# Mutating a minibinder against a Nudix hydrolase domain

The target is a Nudix hydrolase domain-containing protein from Erysipelotrichaceae.

Target sequence: MKALLKNPDGQFLCLHKTKDEAIGDASDSLYDLPGGRKEAKETMMQGLFREVVEETGIHIQTEQVQCVLDETEVTRKDQSKLYVFTYLVHIGKEKVQLSEEHDAYVWVTKDSQMINKLPIYIQNLIQLTYKKDGE

Starting binder: HVSPEELRRKIERLLRKALRKASEEAPLFREFRRLAREEGGFTKEQARRVNVALKNVLMRGIRDPDEIIRLVIRLVLQ

Structure prediction before any mutation:
Amino acid sequence: MKALLKNPDGQFLCLHKTKDEAIGDASDSLYDLPGGRKEAKETMMQGLFREVVEETGIHIQTEQVQCVLDETEVTRKDQSKLYVFTYLVHIGKEKVQLSEEHDAYVWVTKDSQMINKLPIYIQNLIQLTYKKDGE
Amino acid sequence: HVSPEELRRKIERLLRKALRKASEEAPLFREFRRLAREEGGFTKEQARRVNVALKNVLMRGIRDPDEIIRLVIRLVLQ
């Protein structure tokens, strides 16, 4: 599971992986969203909240979760398939405190200069937030 | 390709089957993914849309199988 965190200014949080973390990852991109796998004894929401606070220092509660935006299929190194739900979460003004797996972060909108440098799955997720507003 | 009415009937049949077999979310999604793959007539995109709809319905706290199926179908076919 992944979280697309939206702050009060309409910006979305993206994390930049360290090179050591990226080498161990199947993905070619250094940018990613906060999140990870749930542990066996936690719900998916509990796992999401734990991973987000571990990676960003941001605490989220159930009431802040707006919806599931998408499901992404990821092929792992062993050719197995992993299915990742991405949640839209509204947060307050928050300070980011990175874990050792990430060395930088950015707040982006659809109009940010770097939007085209982000992985396409993140670009698509951000676009989906604007389509939901125009329903 | 499948007509919207065929898709509706397949969603209802497969989702009801998965709901009868699994009481927890993770096994429910695994069972539905298995059924969607084995039955055919579902593209990966269609299965993805059902999974997203199902997750959103469950997040609302809805647990009645008939209501889950109705809402998922409405979200997918709108």
């Amino acid at each position: 599971m992944k979280a697309l965190l939206k702050n009060p200014d309409g910006q979305f949080l993206c994390l930049h992986k360290t090179k050591d973390e990226a080498i161990g990852d199947a993905s070619d991109s250094l940018y990613d969203l906060p999140g990870g796998r749930k542990e066996a004894k936690e719900t998916m929401m509990q796992g999401l909240f734990r991973e987000v606070v571990e990676e960003t220092g941001i605490h989220i509660q159930t009431e802040q979760v707006q919806c599931v935006l998408d499901e992404t299929e990821v092929t792992r190194k062993d050719q197995s398939k992993l299915y990742v739900f991405t949640y839209l979460v509204h947060i307050g003004k928050e300070k980011v405190q990175l874990s050792e797996e990430h060395d930088a972060y950015v707040w982006v909108t659809k109009d940010s200069q770097m939007i085209n440098k982000l992985p396409i799955y993140i670009q698509n997720l951000i676009q989906l937030t604007y389509k939901k507003d125009g329903e | 390709h499948v007509s919207p009415e065929e898709l509706r009937r397949k969603i209802e049949r497969l989702l009801r089957k998965a709901l009868r077999k699994a009481s927890e979310e993770a096994p429910l999604f695994r069972e539905f993914r298995r059924l969607a793959r084995e039955e055919g007539g579902f593209t990966k995109e269609q299965a993805r849309r059902v999974n997203v709809a199902l997750k959103n319905v469950l997040m609302r706290g809805i647990r009645d199988p008939d209501e889950i199926i109705r809402l998922v179908i409405r979200l997918v076919l709108q």

However plausible they look, all the structures and binding effects here are computed predictions, not measurements.

## 1. Positions 29, 33 and 52

With leucine in place of Phe29, tyrosine in place of Arg33 and isoleucine in place of Val52, the binder is predicted to hold the target far less firmly. In the starting binder, Phe29 rests on the target's Phe85, Arg33 forms a salt bridge with Glu71 and leans on Tyr83, and Val52 lies against Val68, Asp70 and Glu71. The mutant has no reliable placement, so I cannot apportion blame, though tyrosine cannot replace arginine's charge. The start remains our working design.

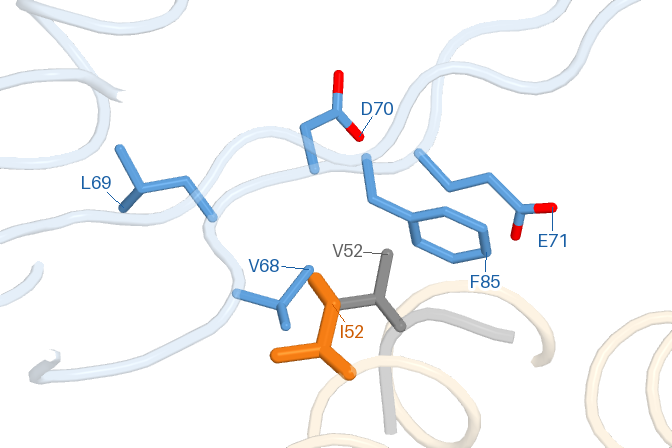
Isoleucine in place of Val52 near the target's Val68, Asp70 and Glu71, with the old side chain gray, the new one orange and target residues blue. Only one of the repeated predictions is pictured each time, with dashes for its possible hydrogen bonds; the description keeps to bonds found in a majority of the models.

## 2. Positions 33, 56 and 59

The way I see it, glutamine in place of Arg33, with phenylalanine in place of both Asn56 and Met59, is a large predicted loss for binding. Asn56 normally hydrogen-bonds to the backbone of the target's Val68, while Met59 fits against Cys67, Val68 and Tyr87. A phenyl ring cannot make that bond, and glutamine cannot form a salt bridge. Either could matter, but the mutant's docking is too uncertain to tell.

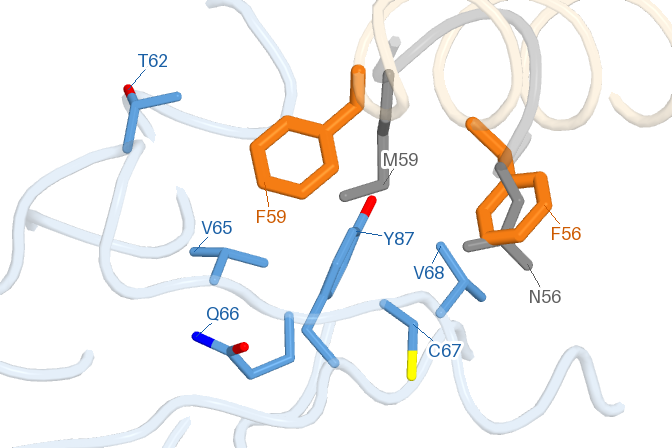
Phenylalanine in place of Asn56 and Met59, near the target's Cys67, Val68 and Tyr87.

## 3. Positions 33 and 52

Serine in place of Arg33 with lysine in place of Val52 is worth a look, because it severely impairs predicted binding. No trustworthy complex emerges. Lysine might seem a good partner for the target's Asp70 and Glu71, but I suspect a long, charged chain fits poorly where valine sat, and the Arg33 salt bridge is removed at the same time.

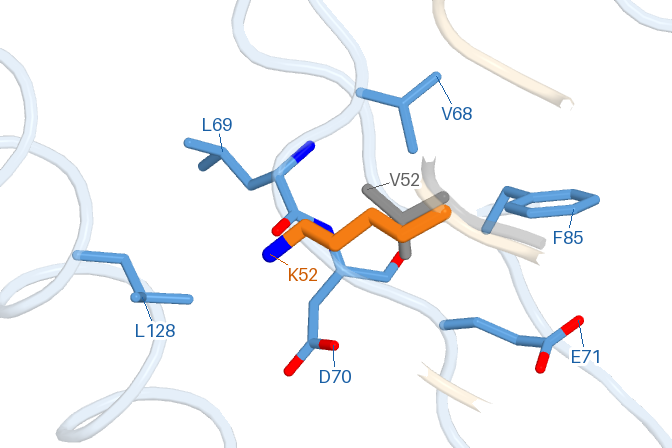
Lysine in place of Val52, laid onto the earlier design's pose, near the target's Val68, Asp70 and Glu71.

## 4. Positions 28, 55 and 59

Serine in place of Leu28, isoleucine in place of Lys55 and phenylalanine in place of Met59, when compared with the working design, produce looser predicted binding. Leu28 has no lasting contact with the target, whereas Lys55 lies across its Val68 and Phe85. Branched isoleucine and rigid phenylalanine may adapt less well than the flexible chains they replace, but without a dependable pose that is conjecture.

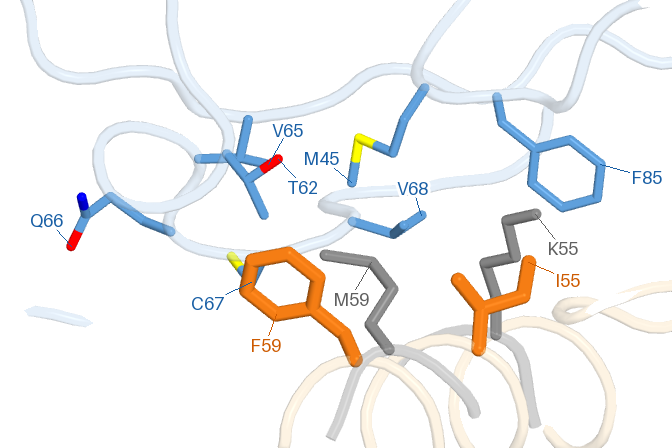
Isoleucine in place of Lys55 and phenylalanine in place of Met59, near the target's Cys67, Val68 and Phe85.

## 5. Position 33

With serine in place of Arg33 alone, predicted affinity decreases. Serine makes no consistent contact, giving up the salt bridge to the target's Glu71 and the packing against Tyr83. I infer that this position needs reach and positive charge. The drop is smaller than in mutant 3, suggesting that Lys52 did additional harm there.

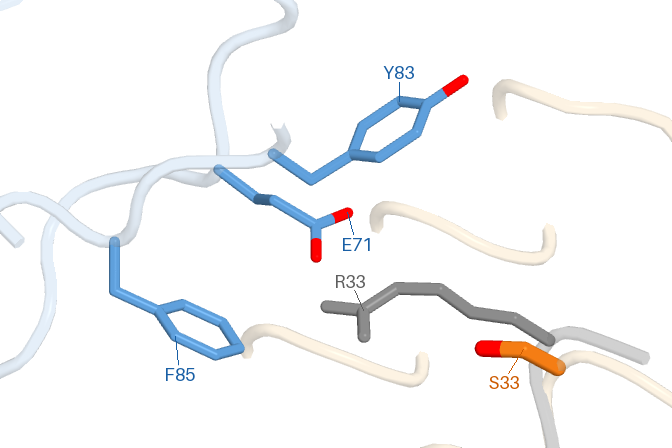
Serine in place of Arg33, with the target's Glu71, Tyr83 and Phe85.

## 6. Position 44

With tyrosine in place of Lys44, the binder is expected to hold the target about as firmly. The lysine only grazes the target's Glu73, while tyrosine settles against it and hydrogen-bonds to its backbone. Those added contacts bring no evident benefit, and we keep the lysine.

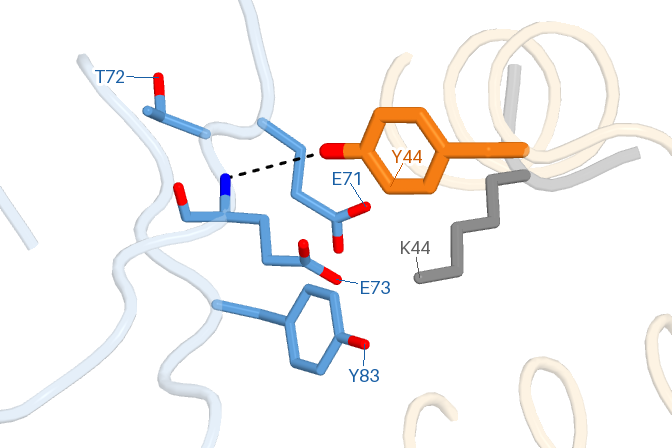
Tyrosine in place of the binder's Lys44, near the target's Glu71, Thr72 and Glu73.

## 7. Position 55

As I read it, alanine in place of Lys55 is a predicted gain for binding. Alanine still meets the target's Val68 and Phe85, and the binder's Glu25 and Phe29 now reach the target's Met44. Removing a long, charged chain from this hydrophobic patch probably lets the surfaces sit closer. This mutant becomes the working design.

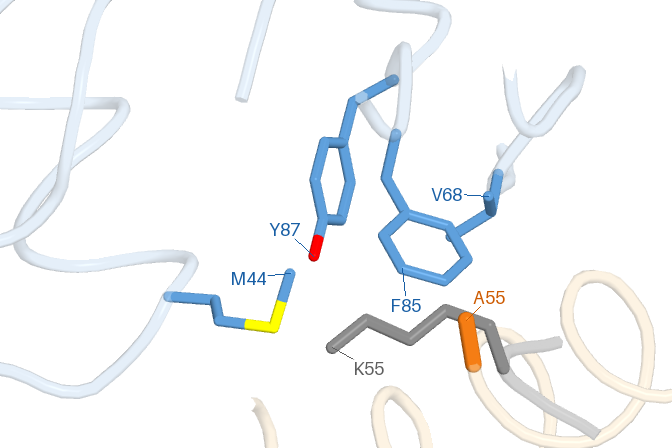
Alanine in place of Lys55, with the target's Met44, Val68, Phe85 and Tyr87.

## 8. Position 55

Phenylalanine in place of Ala55 deserves a look, because it impairs modelled binding. The ring keeps contact with the target's Val68 and Phe85 and adds Met44 and Tyr87, so touching more of the target is not enough. Since alanine outperforms both lysine and phenylalanine, I infer that space is tight here. Ala55 stays.

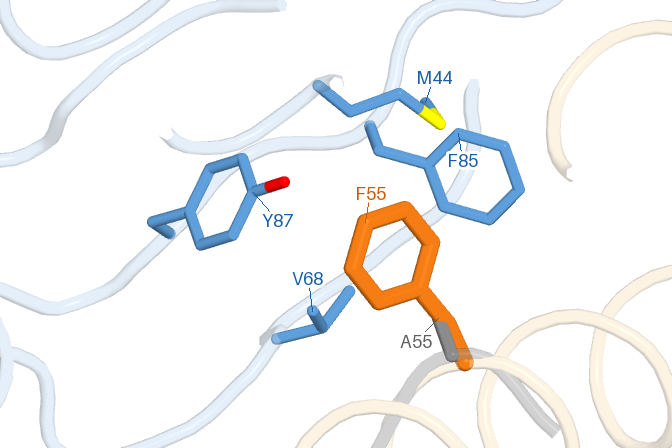
Phenylalanine in place of Ala55, with the target's Met44, Val68, Phe85 and Tyr87.

## 9. Position 26

Glycine in place of Ala26, set against the working design, produces roughly equivalent predicted binding. Alanine merely brushes the target's Lys38, and glycine loses even that. The methyl group apparently contributes little, and the mutation is not carried forward.

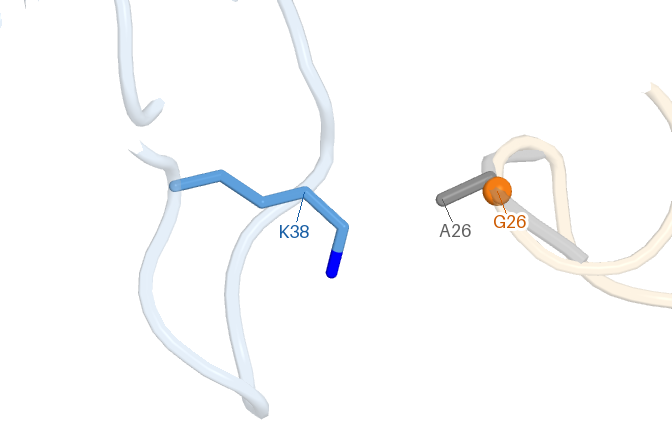
Glycine in place of Ala26, near the target's Lys38.

## 10. Positions 55 and 56

For the mutant with phenylalanine in place of Ala55 and tryptophan in place of Asn56, computed affinity falls steeply. It finds no convincing position on the target. Because Phe55 alone cost less, tryptophan seems to add damage, plausibly by crowding the target's Val68 and forfeiting asparagine's hydrogen bond to that backbone.

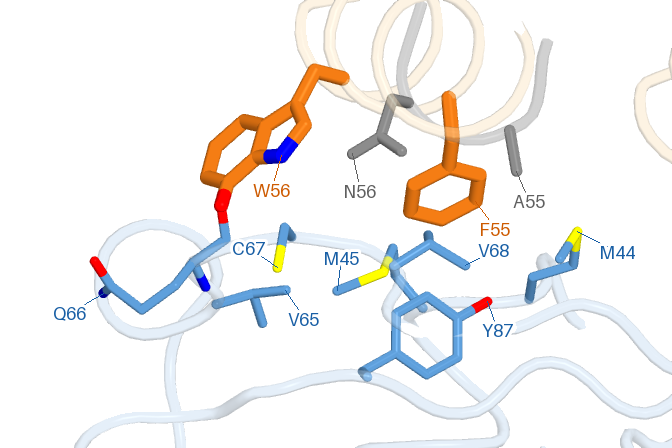
Phenylalanine in place of Ala55 and tryptophan in place of Asn56, near the target's Cys67, Val68 and Tyr87.

## 11. Positions 29 and 56

With glycine in place of Phe29 and phenylalanine in place of Asn56, the binder's predicted hold is much weaker. Its placement is again unresolved. Glycine removes the side chain covering the target's Met44 and Phe85 and may loosen the binder's second helix, while phenylalanine cannot reproduce the bond to Val68. I cannot separate these effects.

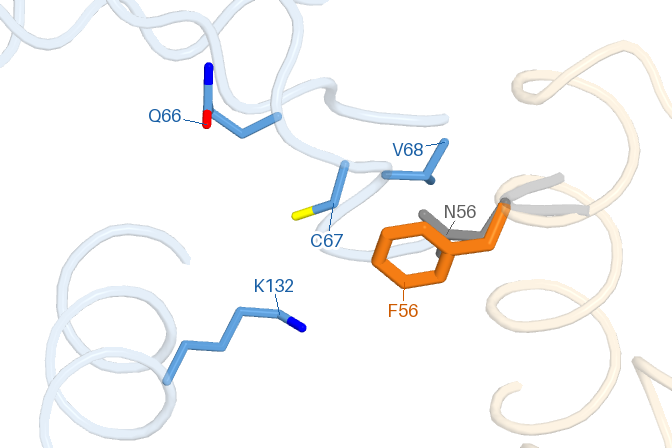
Phenylalanine in place of Asn56, laid onto the earlier design's pose, near the target's Gln66, Cys67 and Val68.

## 12. Position 52

To my eye, alanine in place of Val52 is a major loss for predicted binding. Valine spans the target's Val68, Asp70 and Glu71, but alanine reaches only Asp70, probably leaving a gap along that strand. The mutants carrying isoleucine or lysine here also fared very badly, albeit with other mutations, so valine's size may be a close match.

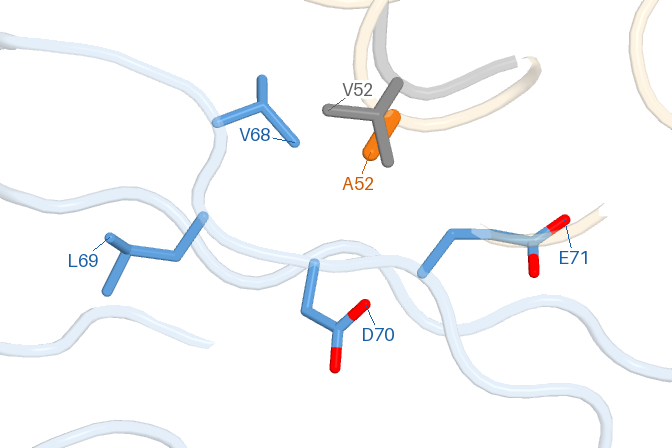
Alanine in place of Val52, with the target's Val68, Asp70 and Glu71.

## 13. Positions 25 and 29

Tyrosine in place of Glu25 with isoleucine in place of Phe29 merits a look, because it weakens computed binding. Glu25 touches the target's Met44 and hydrogen-bonds to its backbone. Tyrosine drops that bond, but lies against Met44 and Phe85 and bonds to Tyr87. Ile29 retains Phe85 and loses Met44. The new contacts seem not to repay the losses, though either mutation could be responsible.

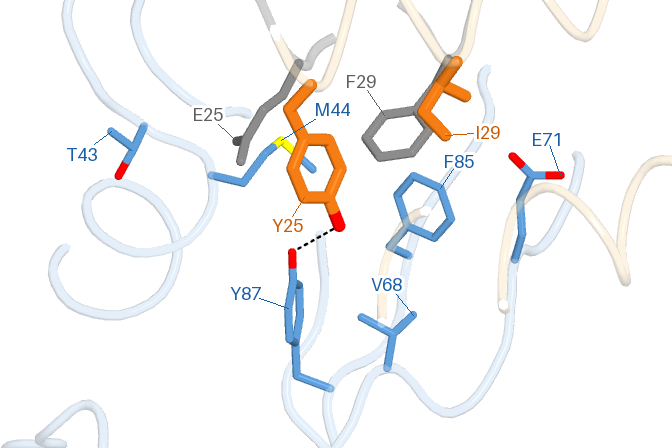
Tyrosine in place of Glu25 and isoleucine in place of Phe29, near the target's Met44, Phe85 and Tyr87.

## 14. Positions 26 and 51

Glutamate in place of Ala26 and arginine in place of Asn51, compared with the working design, produce tighter predicted binding. Asn51 touches the target's Glu71 and Phe85 and hydrogen-bonds to Glu71. Arginine concentrates on Glu71, forming a salt bridge, while Glu26 only skims Lys38, as alanine did. Better charge pairing is a reasonable explanation, but neither mutation is tested alone. Both enter the working design.

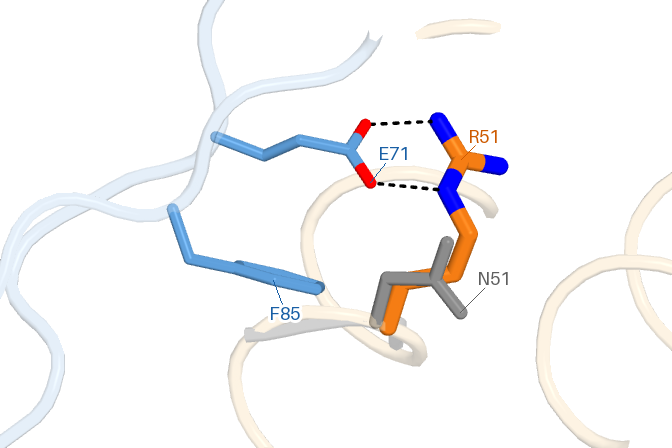
Arginine in place of Asn51, with the target's Glu71 and Phe85.

## 15. Positions 29, 46 and 47

With leucine in place of Phe29, glutamate in place of Gln46 and valine in place of Ala47, expected affinity increases. Leucine covers the target's Met44 and Phe85 as phenylalanine did, and positions 46 and 47 remain clear of the target. Elsewhere, the binder's Arg37 gains a hydrogen bond to Tyr83, and its Glu25 loses the one to Met44. These contacts do not clearly explain the gain or single out a mutation. All three are carried forward.

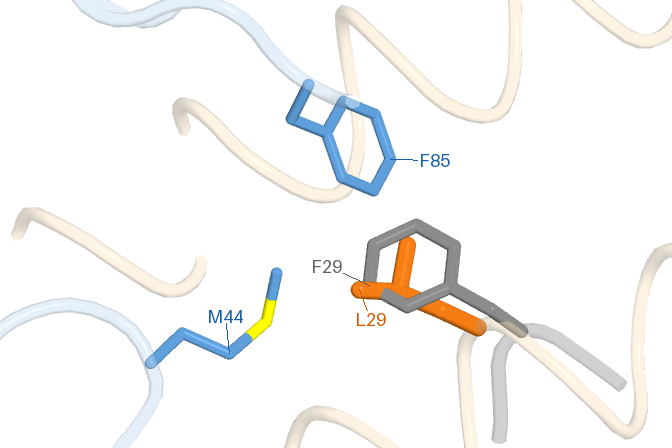
Leucine in place of Phe29, with the target's Met44 and Phe85.

## 16. Positions 37, 55 and 56

With methionine in place of Arg37, valine in place of Ala55 and lysine in place of Asn56, the binder is modelled to hold less firmly. Met37 lets go of the target's Tyr83, Val55 extends to Tyr87, and Lys56 touches Val68 without bonding to its backbone. The binder's Met59 also trades the target's Met45 for Val68. Extra bulk at 55 and the missing backbone bond are my suspects, although neither is isolated.

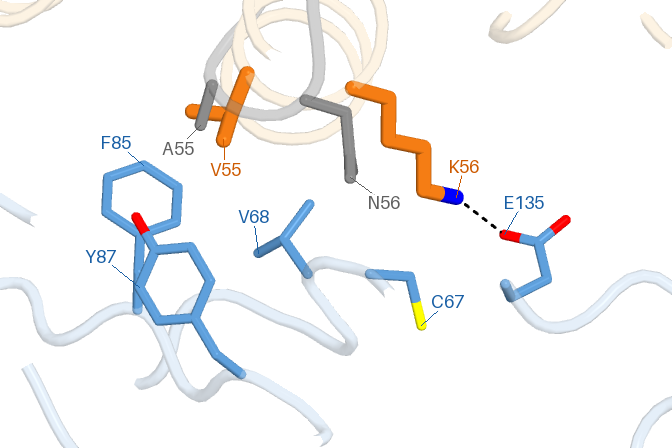
Valine in place of Ala55 and lysine in place of Asn56, near the target's Val68, Phe85 and Tyr87.

## 17. Position 62

The way I see it, valine in place of Ile62 is a non-event for predicted binding. Neither side chain engages the target from this binder loop. The bond from the binder's Arg37 to the target's Tyr83 disappears without apparent cost. The working design stands.

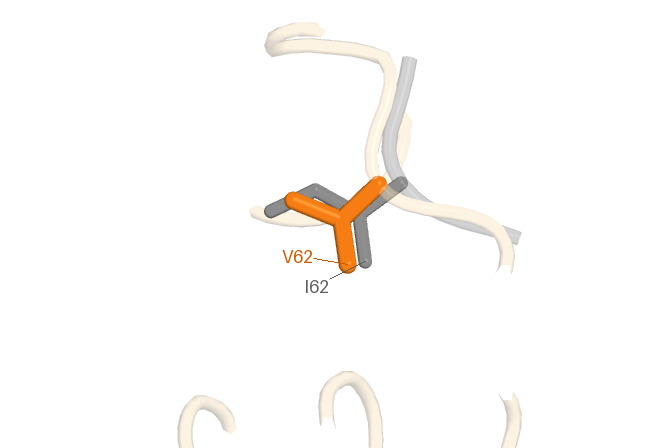
Valine in place of Ile62, with no target residue close enough to be drawn.

## 18. Position 13

Isoleucine in place of Arg13 is worth a look, because it hardly moves predicted binding. This position in the binder's first helix makes no sustained contact with the target either way. The binder's Arg37 again loses its hydrogen bond, which suggests that bond is dispensable. We keep Arg13.

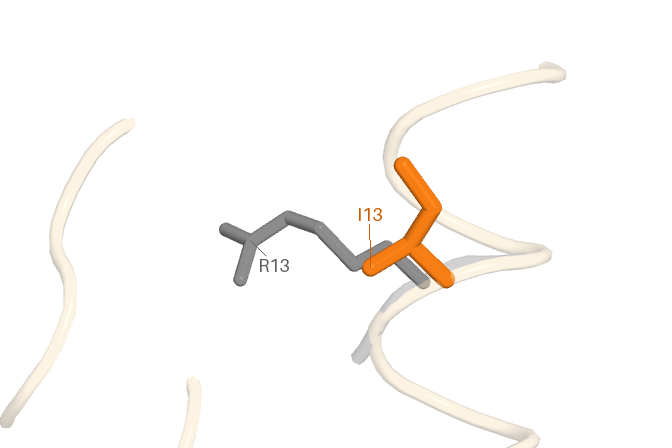
Isoleucine in place of Arg13, with no target residue close enough to be drawn.

## The final design

The best design overall is mutant 15, which carries Glu26, Leu29, Glu46, Val47, Arg51 and Ala55. It is predicted to bind far better than the start, with a confidently modelled interface. In this final model, Glu26 forms a salt bridge with the target's Lys38, and Arg51 also touches the target's Phe85.

Final binder: HVSPEELRRKIERLLRKALRKASEEEPLLREFRRLAREEGGFTKEEVRRVRVALANVLMRGIRDPDEIIRLVIRLVLQ

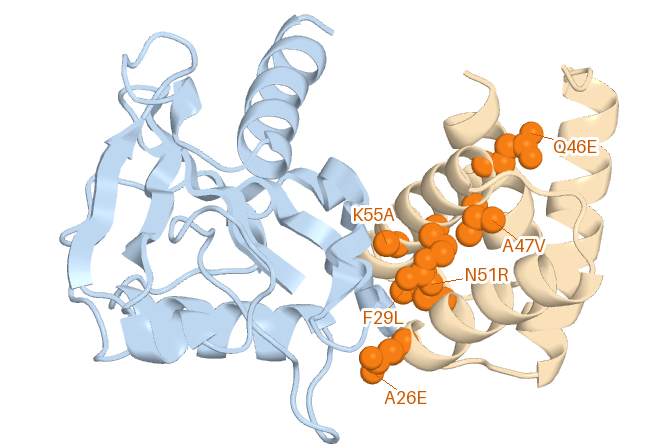
The whole final complex, with the target pale blue, the binder pale orange and side chains that differ from the start as orange spheres.

## What this target wants

The predictions favor a binder that sets its second and third helices against the target's strands, with positive charge facing the acidic residues. The binder's Arg33 and Arg51 pair with the target's Glu71, and its Arg48 with Asp70. Of these, only Arg33 is tested alone, and serine is a poor substitute.

Nearby, they favor closely fitted nonpolar side chains on the binder: valine at 52 against the target's Asp70 and Glu71, alanine at 55 over Val68 and Phe85, leucine or phenylalanine at 29 over Met44 and Phe85, and methionine at 59 against Met45, Cys67 and Tyr87. Asparagine at 56 supplies a hydrogen bond to the target's Val68 backbone. Every mutant replacing Asn56 or Met59 fares worse, though always with other mutations present.

The predictions argue against shrinking Val52, removing Arg33, adding bulk at 55 or putting aromatic rings at 56 and 59. The mutations tried at binder positions 13, 44 and 62 make little difference, and extra contacts alone are no guarantee of better predicted binding.